Scientist: This site on a PH domain-containing protein sets an acidic loop beside helices with exposed hydrophobic side chains. How can an antibody Fv accommodate both charged and oily surfaces?

The target sequence is: MQIYDHDSPEAIAFKNNSIELDNWIEHLNYIEKEIVNLLNLGNSELLKVFESKNVIEKLAREKEKNVATIDAFLKYKEGLPKAAECEDVDCDMFYVTEHEKFRKTYLAHLKSYREVKEEYFGMLSK

The starting antibody is: VH: QVQLVQSGAEVKKPGASVKVSCKAFGYNFTRSFIHWVRQAPGQGLEWVGWIFIALDTTRYAQKFQGRVTMTRDTSISTAYMELSRLRSDDTAVYYCARGRRKNGEYSVSWGQGTMVTVSS VL: DIQMTQSPSSVSASVGDRVTIACQASQYISNNLNWYQQRPGKAPQLLIYKASTLASGVPSRFSGSGSGTDFTLTINSLQPEDFATYYCQQIYTLSTTFGGGTKLEIK

Computed backbone of the complex, before any changes:
């Protein structure tokens, strides 16, 4: 999706949100691969380093949240072509409001995952 | 040529439900929001909620949460508002309305209104 | 939710008079304000949008002004057909709200 000089402020905002959403989905897919690798590494170390700690369980819960977040964001993305078709002023505000909700969800999930990841690596550095 | 035509007047007893229809003509129904606004006799306008037709997504005023349901049937270009557990202070004219932005110009189309009377 | 306060609740005026109606939002709404005219027994009709832009077909004797929280509808040289009730509406949020209305009566 490309922004042109002649785009209205509303079209620019819509296109920016669409680009941001694509970047979020790409990042969440990377996080999914990262969590899988950390779980695989932790399982090879689990019998020794993580045996008495619940950080592996926390990381598995973060994986579940990451999958759910990807699913929710993909459903949001599926609705965007219908937004481009709408002629009502309410459509612009609706999608701006929805996008802010997804931004908050994304940032909260990243914060949660970062905290668990810091705990995980903190154990490895001991 | 946008026109919204509503169903006829209704008389209901307290505790019942009412379902008002709003049929749209002259524009692409699926690409719009339909708002519902009511007006009690001698009173001002009160927003009830909206439905975004394309996504079947709704928002209701807090006062009506749990009692109102807005739906649509795209095959007949018709939106519906159902209000349950009616009480006498729900007596009002119920309007559907649609706002349109085209080339920076706003216009609003209103249905003719549906009188709902709730009496024992 | 954003509260919209209109004043006065009613006004009595003669044909030819200049009438001013106020609308105040409980928080900032930029210029996202509509004005409606409602004649008895009829649905409302859009007069003004974006605080100051006349809707199509609205006579130039109507004007709107304001931004932020304080808004005004002015009718210059009042005509017999202008005796009606006037409402403001904020559309800054998806949970739109109306003012309480101002009834303009013939003196």
């Amino acid at each position: 999706m490309q922004i042109y000089d002649h785009d209205s402020p509303e079209a620019i905002a819509f296109k920016n949100n669409s680009i941001e959403l694509d970047n979020w989905i790409e990042h969440l897919n990377y996080i999914e691969k990262e969590i899988v690798n950390l779980l695989n590494l932790g399982n090879s170390e689990l019998l020794k380093v993580f045996e008495s700690k619940n950080v592996i369980e926390k990381l598995a819960r973060e994986k579940e949240k990451n999958v759910a977040t990807i699913d929710a964001f993909l459903k949001y993305k599926e609705g965007l072509p219908k937004a481009a078709e709408c002629e009502d002023v309410d459509c612009d505000m609706f999608y701006v409001t929805e996008h802010e909700k997804f931004r908050k969800t994304y940032l909260a999930h990243l914060k949660s995952y970062r905290e668990v990841k810091e705990e995980y690596f903190g154990m490895l550095s001991k | 040529q946008v026109q919204l035509v509503q169903s006829g007047a209704e008389v209901k007893k307290p505790g019942a439900s009412v379902k008002v229809s709003c049929k749209a003509f002259g524009y692409n129904f699926t690409r719009s929001f339909i708002h519902w606004v009511r007006q009690a006799p001698g009173q001002g306008l009160e927003w009830v909620g909206w439905i975004f037709i394309a996504l079947d997504t709704t928002r209701y005023a807090q006062k009506f949460q749990g009692r109102v349901t807005m739906t649509r049937d795209t095959s007949i270009s018709t939106a519906y508002m159902e209000l349950s557990r009616l009480r006498s202070d729900d007596t009002a004219v119920y309007y559907c309305a649609r706002g349109r932005r085209k080339n920076g110009e706003y216009s609003v189309s209103w249905g003719q209104g549906t009188m709902v009377t709730v009496s024992s | 939710d954003i509260q919209m306060t209109q004043s006065p609740s009613s006004v009595s005026a003669s044909v030819g008079d200049r009438v001013t109606i106020a609308c105040q939002a409980s928080q900032y709404i930029s210029n996202n304000l509509n004005w409606y005219q409602q004649r008895p027994g009829k649905a409302p009709q859009l007069l003004i949008y974006k605080a100051s832009t006349l809707a199509s077909g609205v006579p130039s004797r109507f004007s709107g002004s304001g931004s932020g929280t304080d808004f005004t509808l002015t009718i210059n040289s009042l005509q017999p057909e202008d005796f009606a009730t006037y409402y403001c509406q904020q559309i800054y949020t998806l949970s739109t709200t109306f003012g309480g209305g101002t009834k303009l009566e013939i003196k």

Colleague: We can compare replacements, though the structures and binding changes all come from a computational assessment of predicted interfaces, not from measurement. Numbering is sequential along each chain. I label antibody residues heavy or light; the others belong to the target.

Scientist: What happens with heavy Phe33 to Val in CDR-H1, plus light Leu94 to Phe in CDR-L3?

Colleague: That candidate ranks worse than the start and has no reliable pose. Originally, heavy Phe33 rests against Asp90, Cys91 and Phe94, with a backbone hydrogen bond to Asp88, while light Leu94 meets Met93, Phe94 and Thr97. Shrinking one or enlarging the other could spoil the fit.

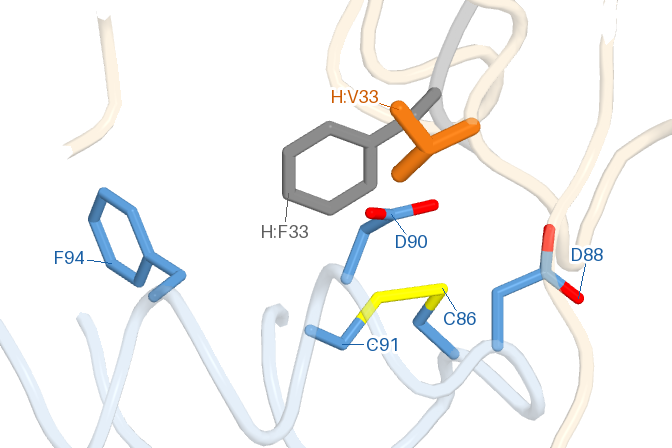
Heavy Phe33 to Val is shown near target Asp90 and Phe94, with the old side chain gray, the new orange and target residues blue. Only one of the repeated predictions is pictured each time, with dashes for its possible hydrogen bonds; the text counts only contacts that most of the models share.

Scientist: And heavy Arg31 to Phe with heavy Phe33 to His?

Colleague: It also ranks worse. Heavy Arg31 contacts Glu85 and pairs its backbone with that of Glu87. The new arrangement is uncertain, but losing charge beside an acidic loop or making the packing ring more polar might hurt.

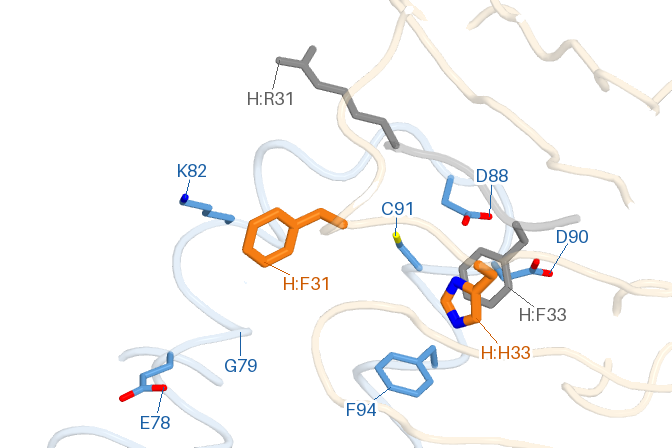
Heavy Arg31 to Phe and Phe33 to His appear with target Lys82, Asp88 and Phe94.

Scientist: What about heavy Phe52 to Pro, in CDR-H2?

Colleague: The ranking is worse, and no dependable pose emerges. The original ring lies against Cys86, Phe94 and Tyr95. Proline probably cannot cover that patch, and it constrains the backbone.

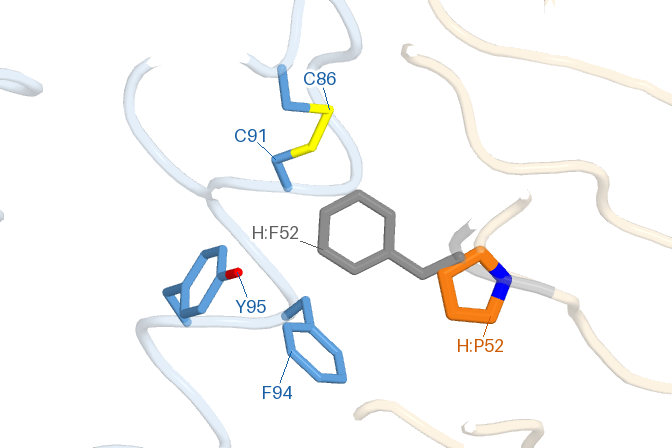
Heavy Phe52 to Pro is shown with target Cys86, Phe94 and Tyr95.

Scientist: Suppose we take heavy Phe52 to Gln with light Tyr92 to Val?

Colleague: That ranks worse too, with the antibody's placement unresolved. Light Tyr92 only grazes Met93, so I suspect polar glutamine is a poor substitute for heavy Phe52, although the effects aren't separated.

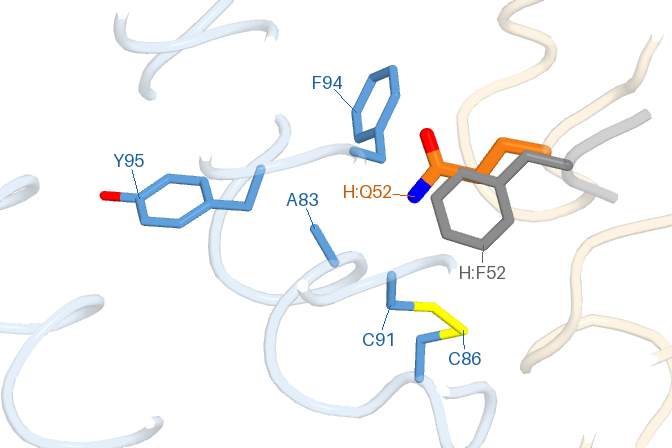
Heavy Phe52 to Gln appears beside target Ala83, Cys86 and Phe94.

Scientist: How does heavy Phe33 to Tyr fare?

Colleague: It ranks worse. Tyrosine adds just a hydroxyl, which may be hard to accommodate near Asp90, Cys91 and Phe94. Without a trustworthy pose, that remains an inference.

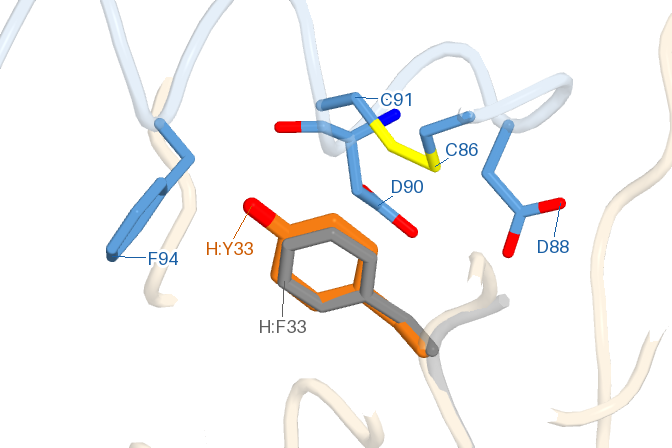
Heavy Phe33 to Tyr is laid onto the earlier pose beside target Asp90, Cys91 and Phe94.

Scientist: What of heavy Arg31 to Asn with heavy Arg100 to Phe, in CDR-H3?

Colleague: The ranking hardly moves, so the start remains the current lead. Heavy Asn31 hydrogen-bonds to the Lys82 backbone and touches Cys86, which heavy Phe52 releases. Heavy Phe100 merely brushes the loop, giving up a salt bridge to Glu87. Gains and losses may cancel.

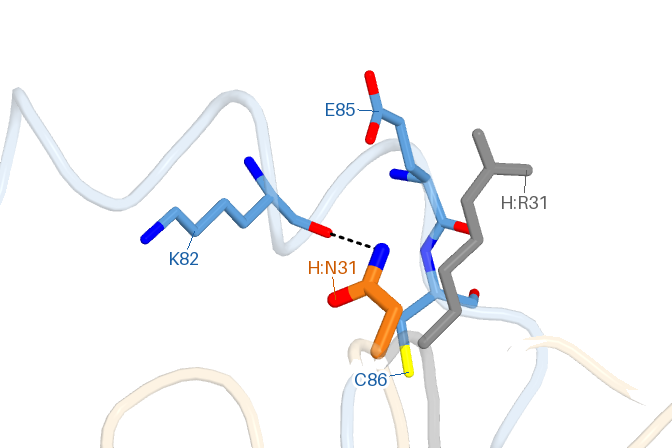
Heavy Arg31 to Asn is shown with target Lys82, Glu85 and Cys86.

Scientist: And heavy Arg98 to Asn with heavy Arg101 to Tyr?

Colleague: This pair ranks worse and cannot be placed reliably. Heavy Arg98 normally forms salt bridges with Glu87 and Asp88, and heavy Arg101 with Asp92. Removing both charges plausibly weakens the predicted attraction.

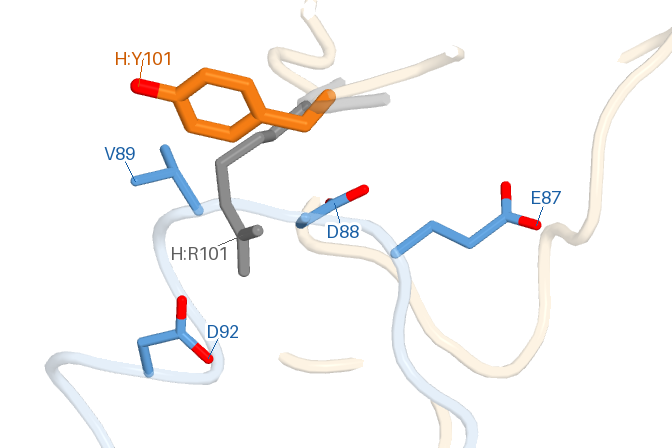
Heavy Arg101 to Tyr is overlaid on the earlier pose near target Glu87, Val89 and Asp92.

Scientist: What does heavy Arg31 to Ser do alone?

Colleague: It ranks about level and isn't kept. Serine still touches Glu85, but the backbone bond to Glu87 disappears, as do heavy Phe52's contact with Cys86 and heavy Arg98's bridge to Asp88. The long, charged side chain seems dispensable here.

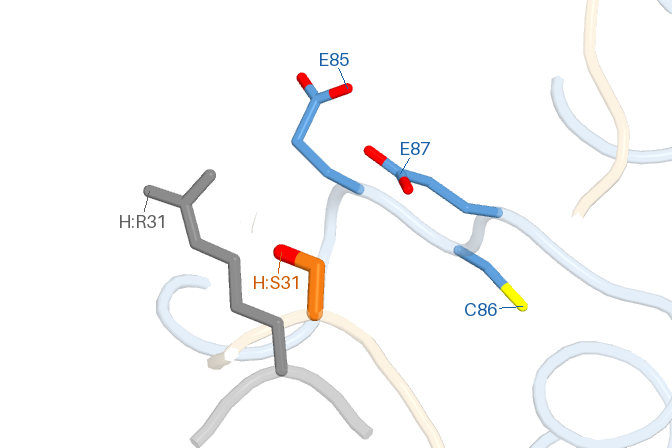
Heavy Arg31 to Ser appears with target Glu85, Cys86 and Glu87.

Scientist: How about heavy Ala54 to Trp and heavy Leu55 to Phe, in CDR-H2?

Colleague: They rank much like the start, which stays. Heavy Trp54 adds Gly79 to the existing Lys82 contact, and heavy Phe55 adds Tyr95 to Phe94. However, heavy Arg31 and Arg98 lose bonds to Glu87, perhaps offsetting the extra packing.

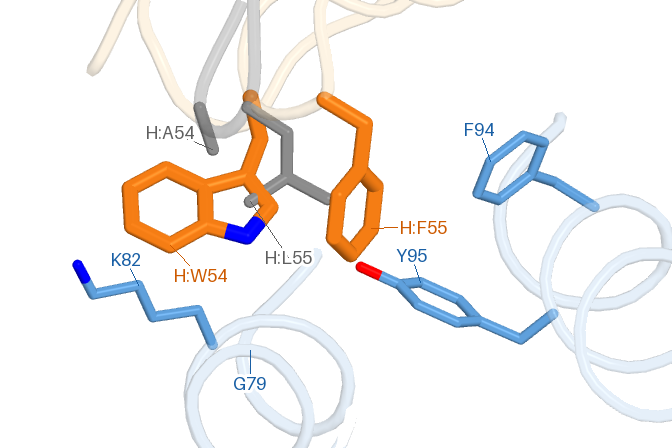
Heavy Ala54 to Trp and Leu55 to Phe are shown with target Gly79, Lys82, Phe94 and Tyr95.

Scientist: And heavy Arg101 to Lys?

Colleague: It ranks better and becomes the current lead. Lysine preserves the Glu87 backbone bond, Val89 packing and Asp92 salt bridge. Heavy Phe33 gains packing against Asp88, while heavy Arg98 loses its salt bridges, so the contacts don't readily explain the improvement.

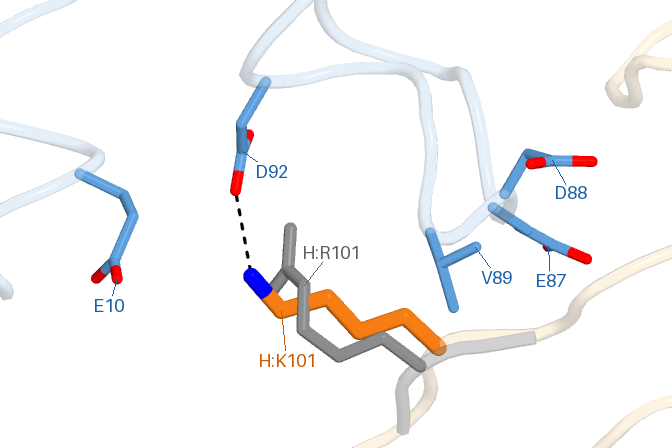
Heavy Arg101 to Lys appears beside target Glu87, Val89 and Asp92.

Scientist: With that lysine in place, what about heavy Phe33 to Tyr?

Colleague: It ranks far worse, with no convincing pose. Phenylalanine now sits against both Asp88 and Asp90 as well as Cys91 and Phe94, possibly leaving no room for a hydroxyl.

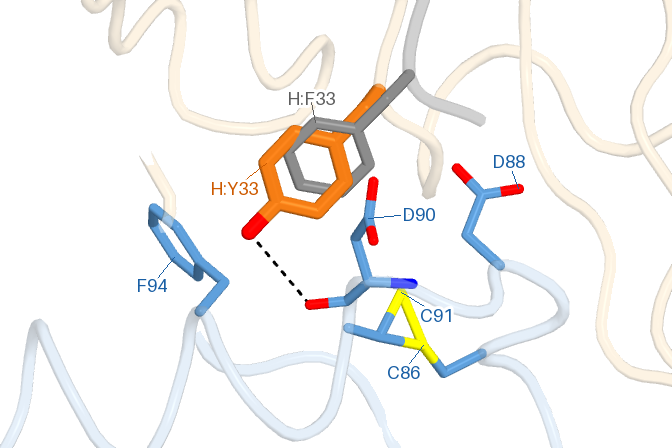
Heavy Phe33 to Tyr is shown among target Asp88, Asp90 and Phe94.

Scientist: What comes of heavy Arg31 to Ser together with heavy Gly99 to Arg?

Colleague: The pair ranks better, and both join the current lead. Heavy Ser31 trades arginine's Glu87 contacts for hydrogen bonds to Glu85 and the Lys82 backbone. Where glycine scarcely reaches the loop, heavy Arg99 packs against Val89, bonds to its backbone and forms a salt bridge with Asp90. Heavy Asn28, Thr30 and Phe52 also gain contacts. Serine's earlier neutrality suggests the new arginine matters, but that comparison uses a different background.

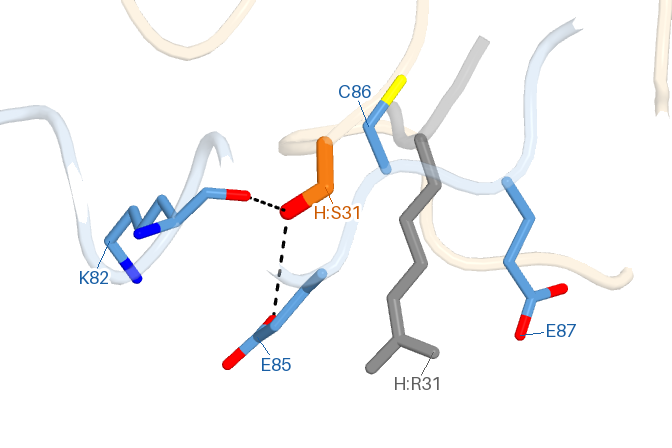
Heavy Arg31 to Ser is shown with target Lys82, Glu85 and Glu87.

Scientist: Then heavy Arg100 to Val with heavy Lys101 to Asp?

Colleague: That candidate ranks far worse and lacks a credible pose. It removes the salt-bridge partners of Glu87 and Asp92 and introduces a negative charge that this acidic surface probably repels.

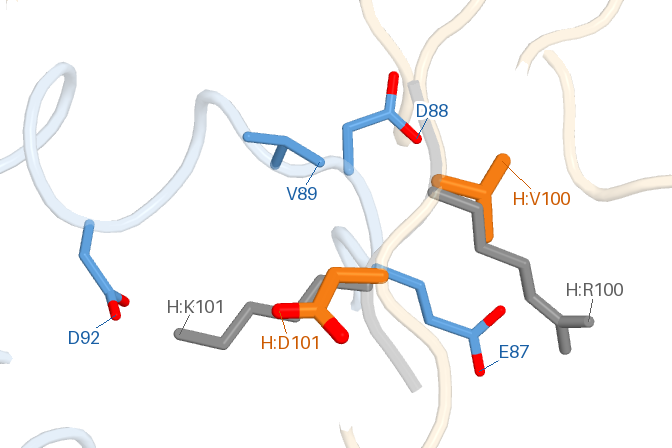
Heavy Arg100 to Val and Lys101 to Asp appear with target Glu87, Val89 and Asp92.

Scientist: How do heavy Ser32 to Glu and heavy Tyr106 to His compare?

Colleague: Together they rank worse. Heavy position 32 still skims Asp88, and heavy position 106, in CDR-H3, still meets Val89. Yet heavy Asn28 and Ser31 lose their Glu85 hydrogen bonds, and heavy Thr30 leaves Lys82. The added acid may displace CDR-H1, though histidine could contribute.

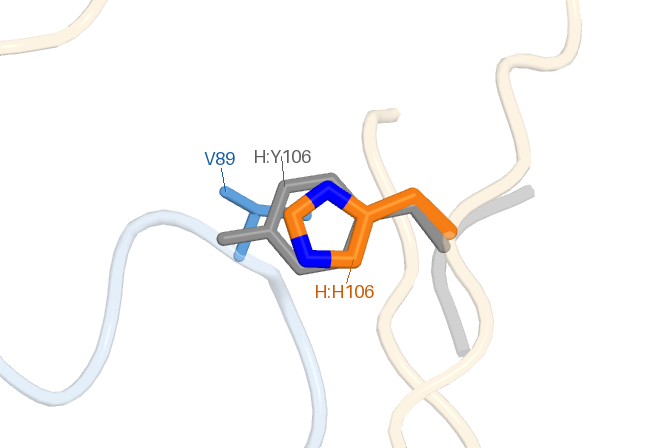
Heavy Tyr106 to His is shown beside target Val89.

Scientist: And heavy Arg98 to His with light Leu94 to Val?

Colleague: The result ranks far worse. In the current lead, heavy Arg98 again has a salt bridge to Asp88; histidine offers only a hydrogen bond. The shorter light Val94 keeps Met93 but loses Phe94 and Thr97, and heavy Arg99 stops packing against Val89. Lost charge and lost reach may both matter.

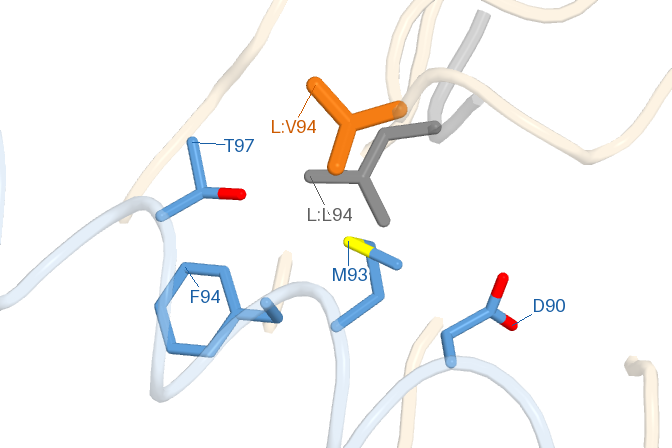
Light Leu94 to Val appears with target Met93, Phe94 and Thr97.

Scientist: What does heavy Phe33 to Tyr do in this background?

Colleague: Again it ranks far worse, with its placement uncertain. Phenylalanine's neighbours now include Cys86, and the result fits a snug site that excludes the hydroxyl.

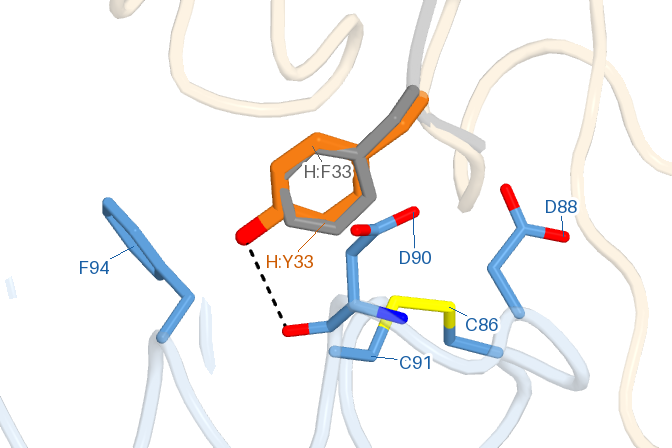
Heavy Phe33 to Tyr is shown near target Cys86, Asp88 and Phe94.

Scientist: What about heavy His35 to Tyr in CDR-H1, with heavy Thr57 to Ser in CDR-H2?

Colleague: This ranks better, and both are kept. Heavy Tyr35 retains a hydrogen bond to Asp90 and also bonds to and packs against Asp88. Heavy Ser57 keeps the Phe94 contact and adds a hydrogen bond to Glu98. Both hydroxyls can donate to carboxylates, which may outweigh heavy Phe33 losing its Asp88 backbone bond and Cys91 contact. Neither replacement earns sole credit.

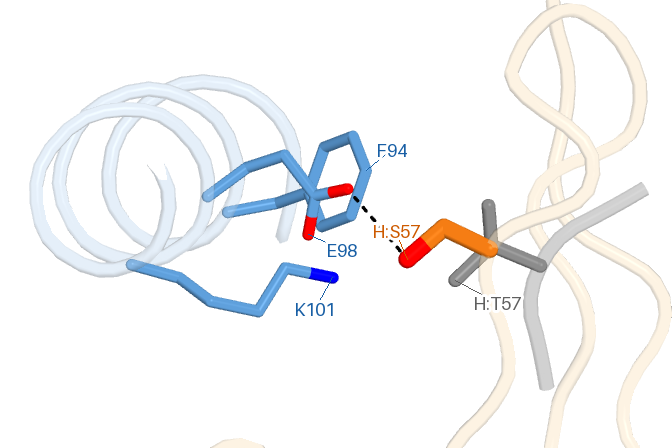
Heavy Thr57 to Ser appears beside target Phe94, Glu98 and Lys101.

Scientist: Which design ranks best overall?

Colleague: That one, carrying heavy Arg31 to Ser, His35 to Tyr, Thr57 to Ser, Gly99 to Arg and Arg101 to Lys. It ranks far better than the start, with moderate confidence in its predicted interface.

Its sequence is: VH: QVQLVQSGAEVKKPGASVKVSCKAFGYNFTSSFIYWVRQAPGQGLEWVGWIFIALDSTRYAQKFQGRVTMTRDTSISTAYMELSRLRSDDTAVYYCARRRKKNGEYSVSWGQGTMVTVSS VL: DIQMTQSPSSVSASVGDRVTIACQASQYISNNLNWYQQRPGKAPQLLIYKASTLASGVPSRFSGSGSGTDFTLTINSLQPEDFATYYCQQIYTLSTTFGGGTKLEIK

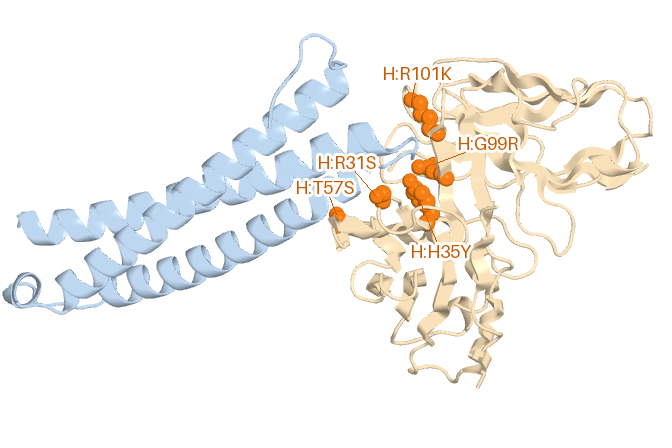
The final complex shows the target in pale blue, the antibody in pale orange and the replaced side chains as orange spheres.

Scientist: So what does this target want from a binder?

Colleague: The predictions favor closely fitted hydrophobic packing around target Phe94, with phenylalanine at heavy 33 and 52, supported by heavy Trp50, heavy Leu55 and light Leu94. Along the acidic stretch from Glu87 to Asp92, they favor a positive CDR-H3, with arginines at heavy 98 and 99 and lysine at heavy 101. Hydroxyls at heavy 31, 35 and 57 supply hydrogen bonds to target acids, although their gains appear only in paired replacements.

Heavy 31 tolerates small polar residues, and extra bulk at heavy 54 and 55 brings no net benefit. The predictions argue against replacing either key phenylalanine, even with tyrosine at heavy 33, and against combinations that strip several positive charges from CDR-H3 or add acids beside the target's loop.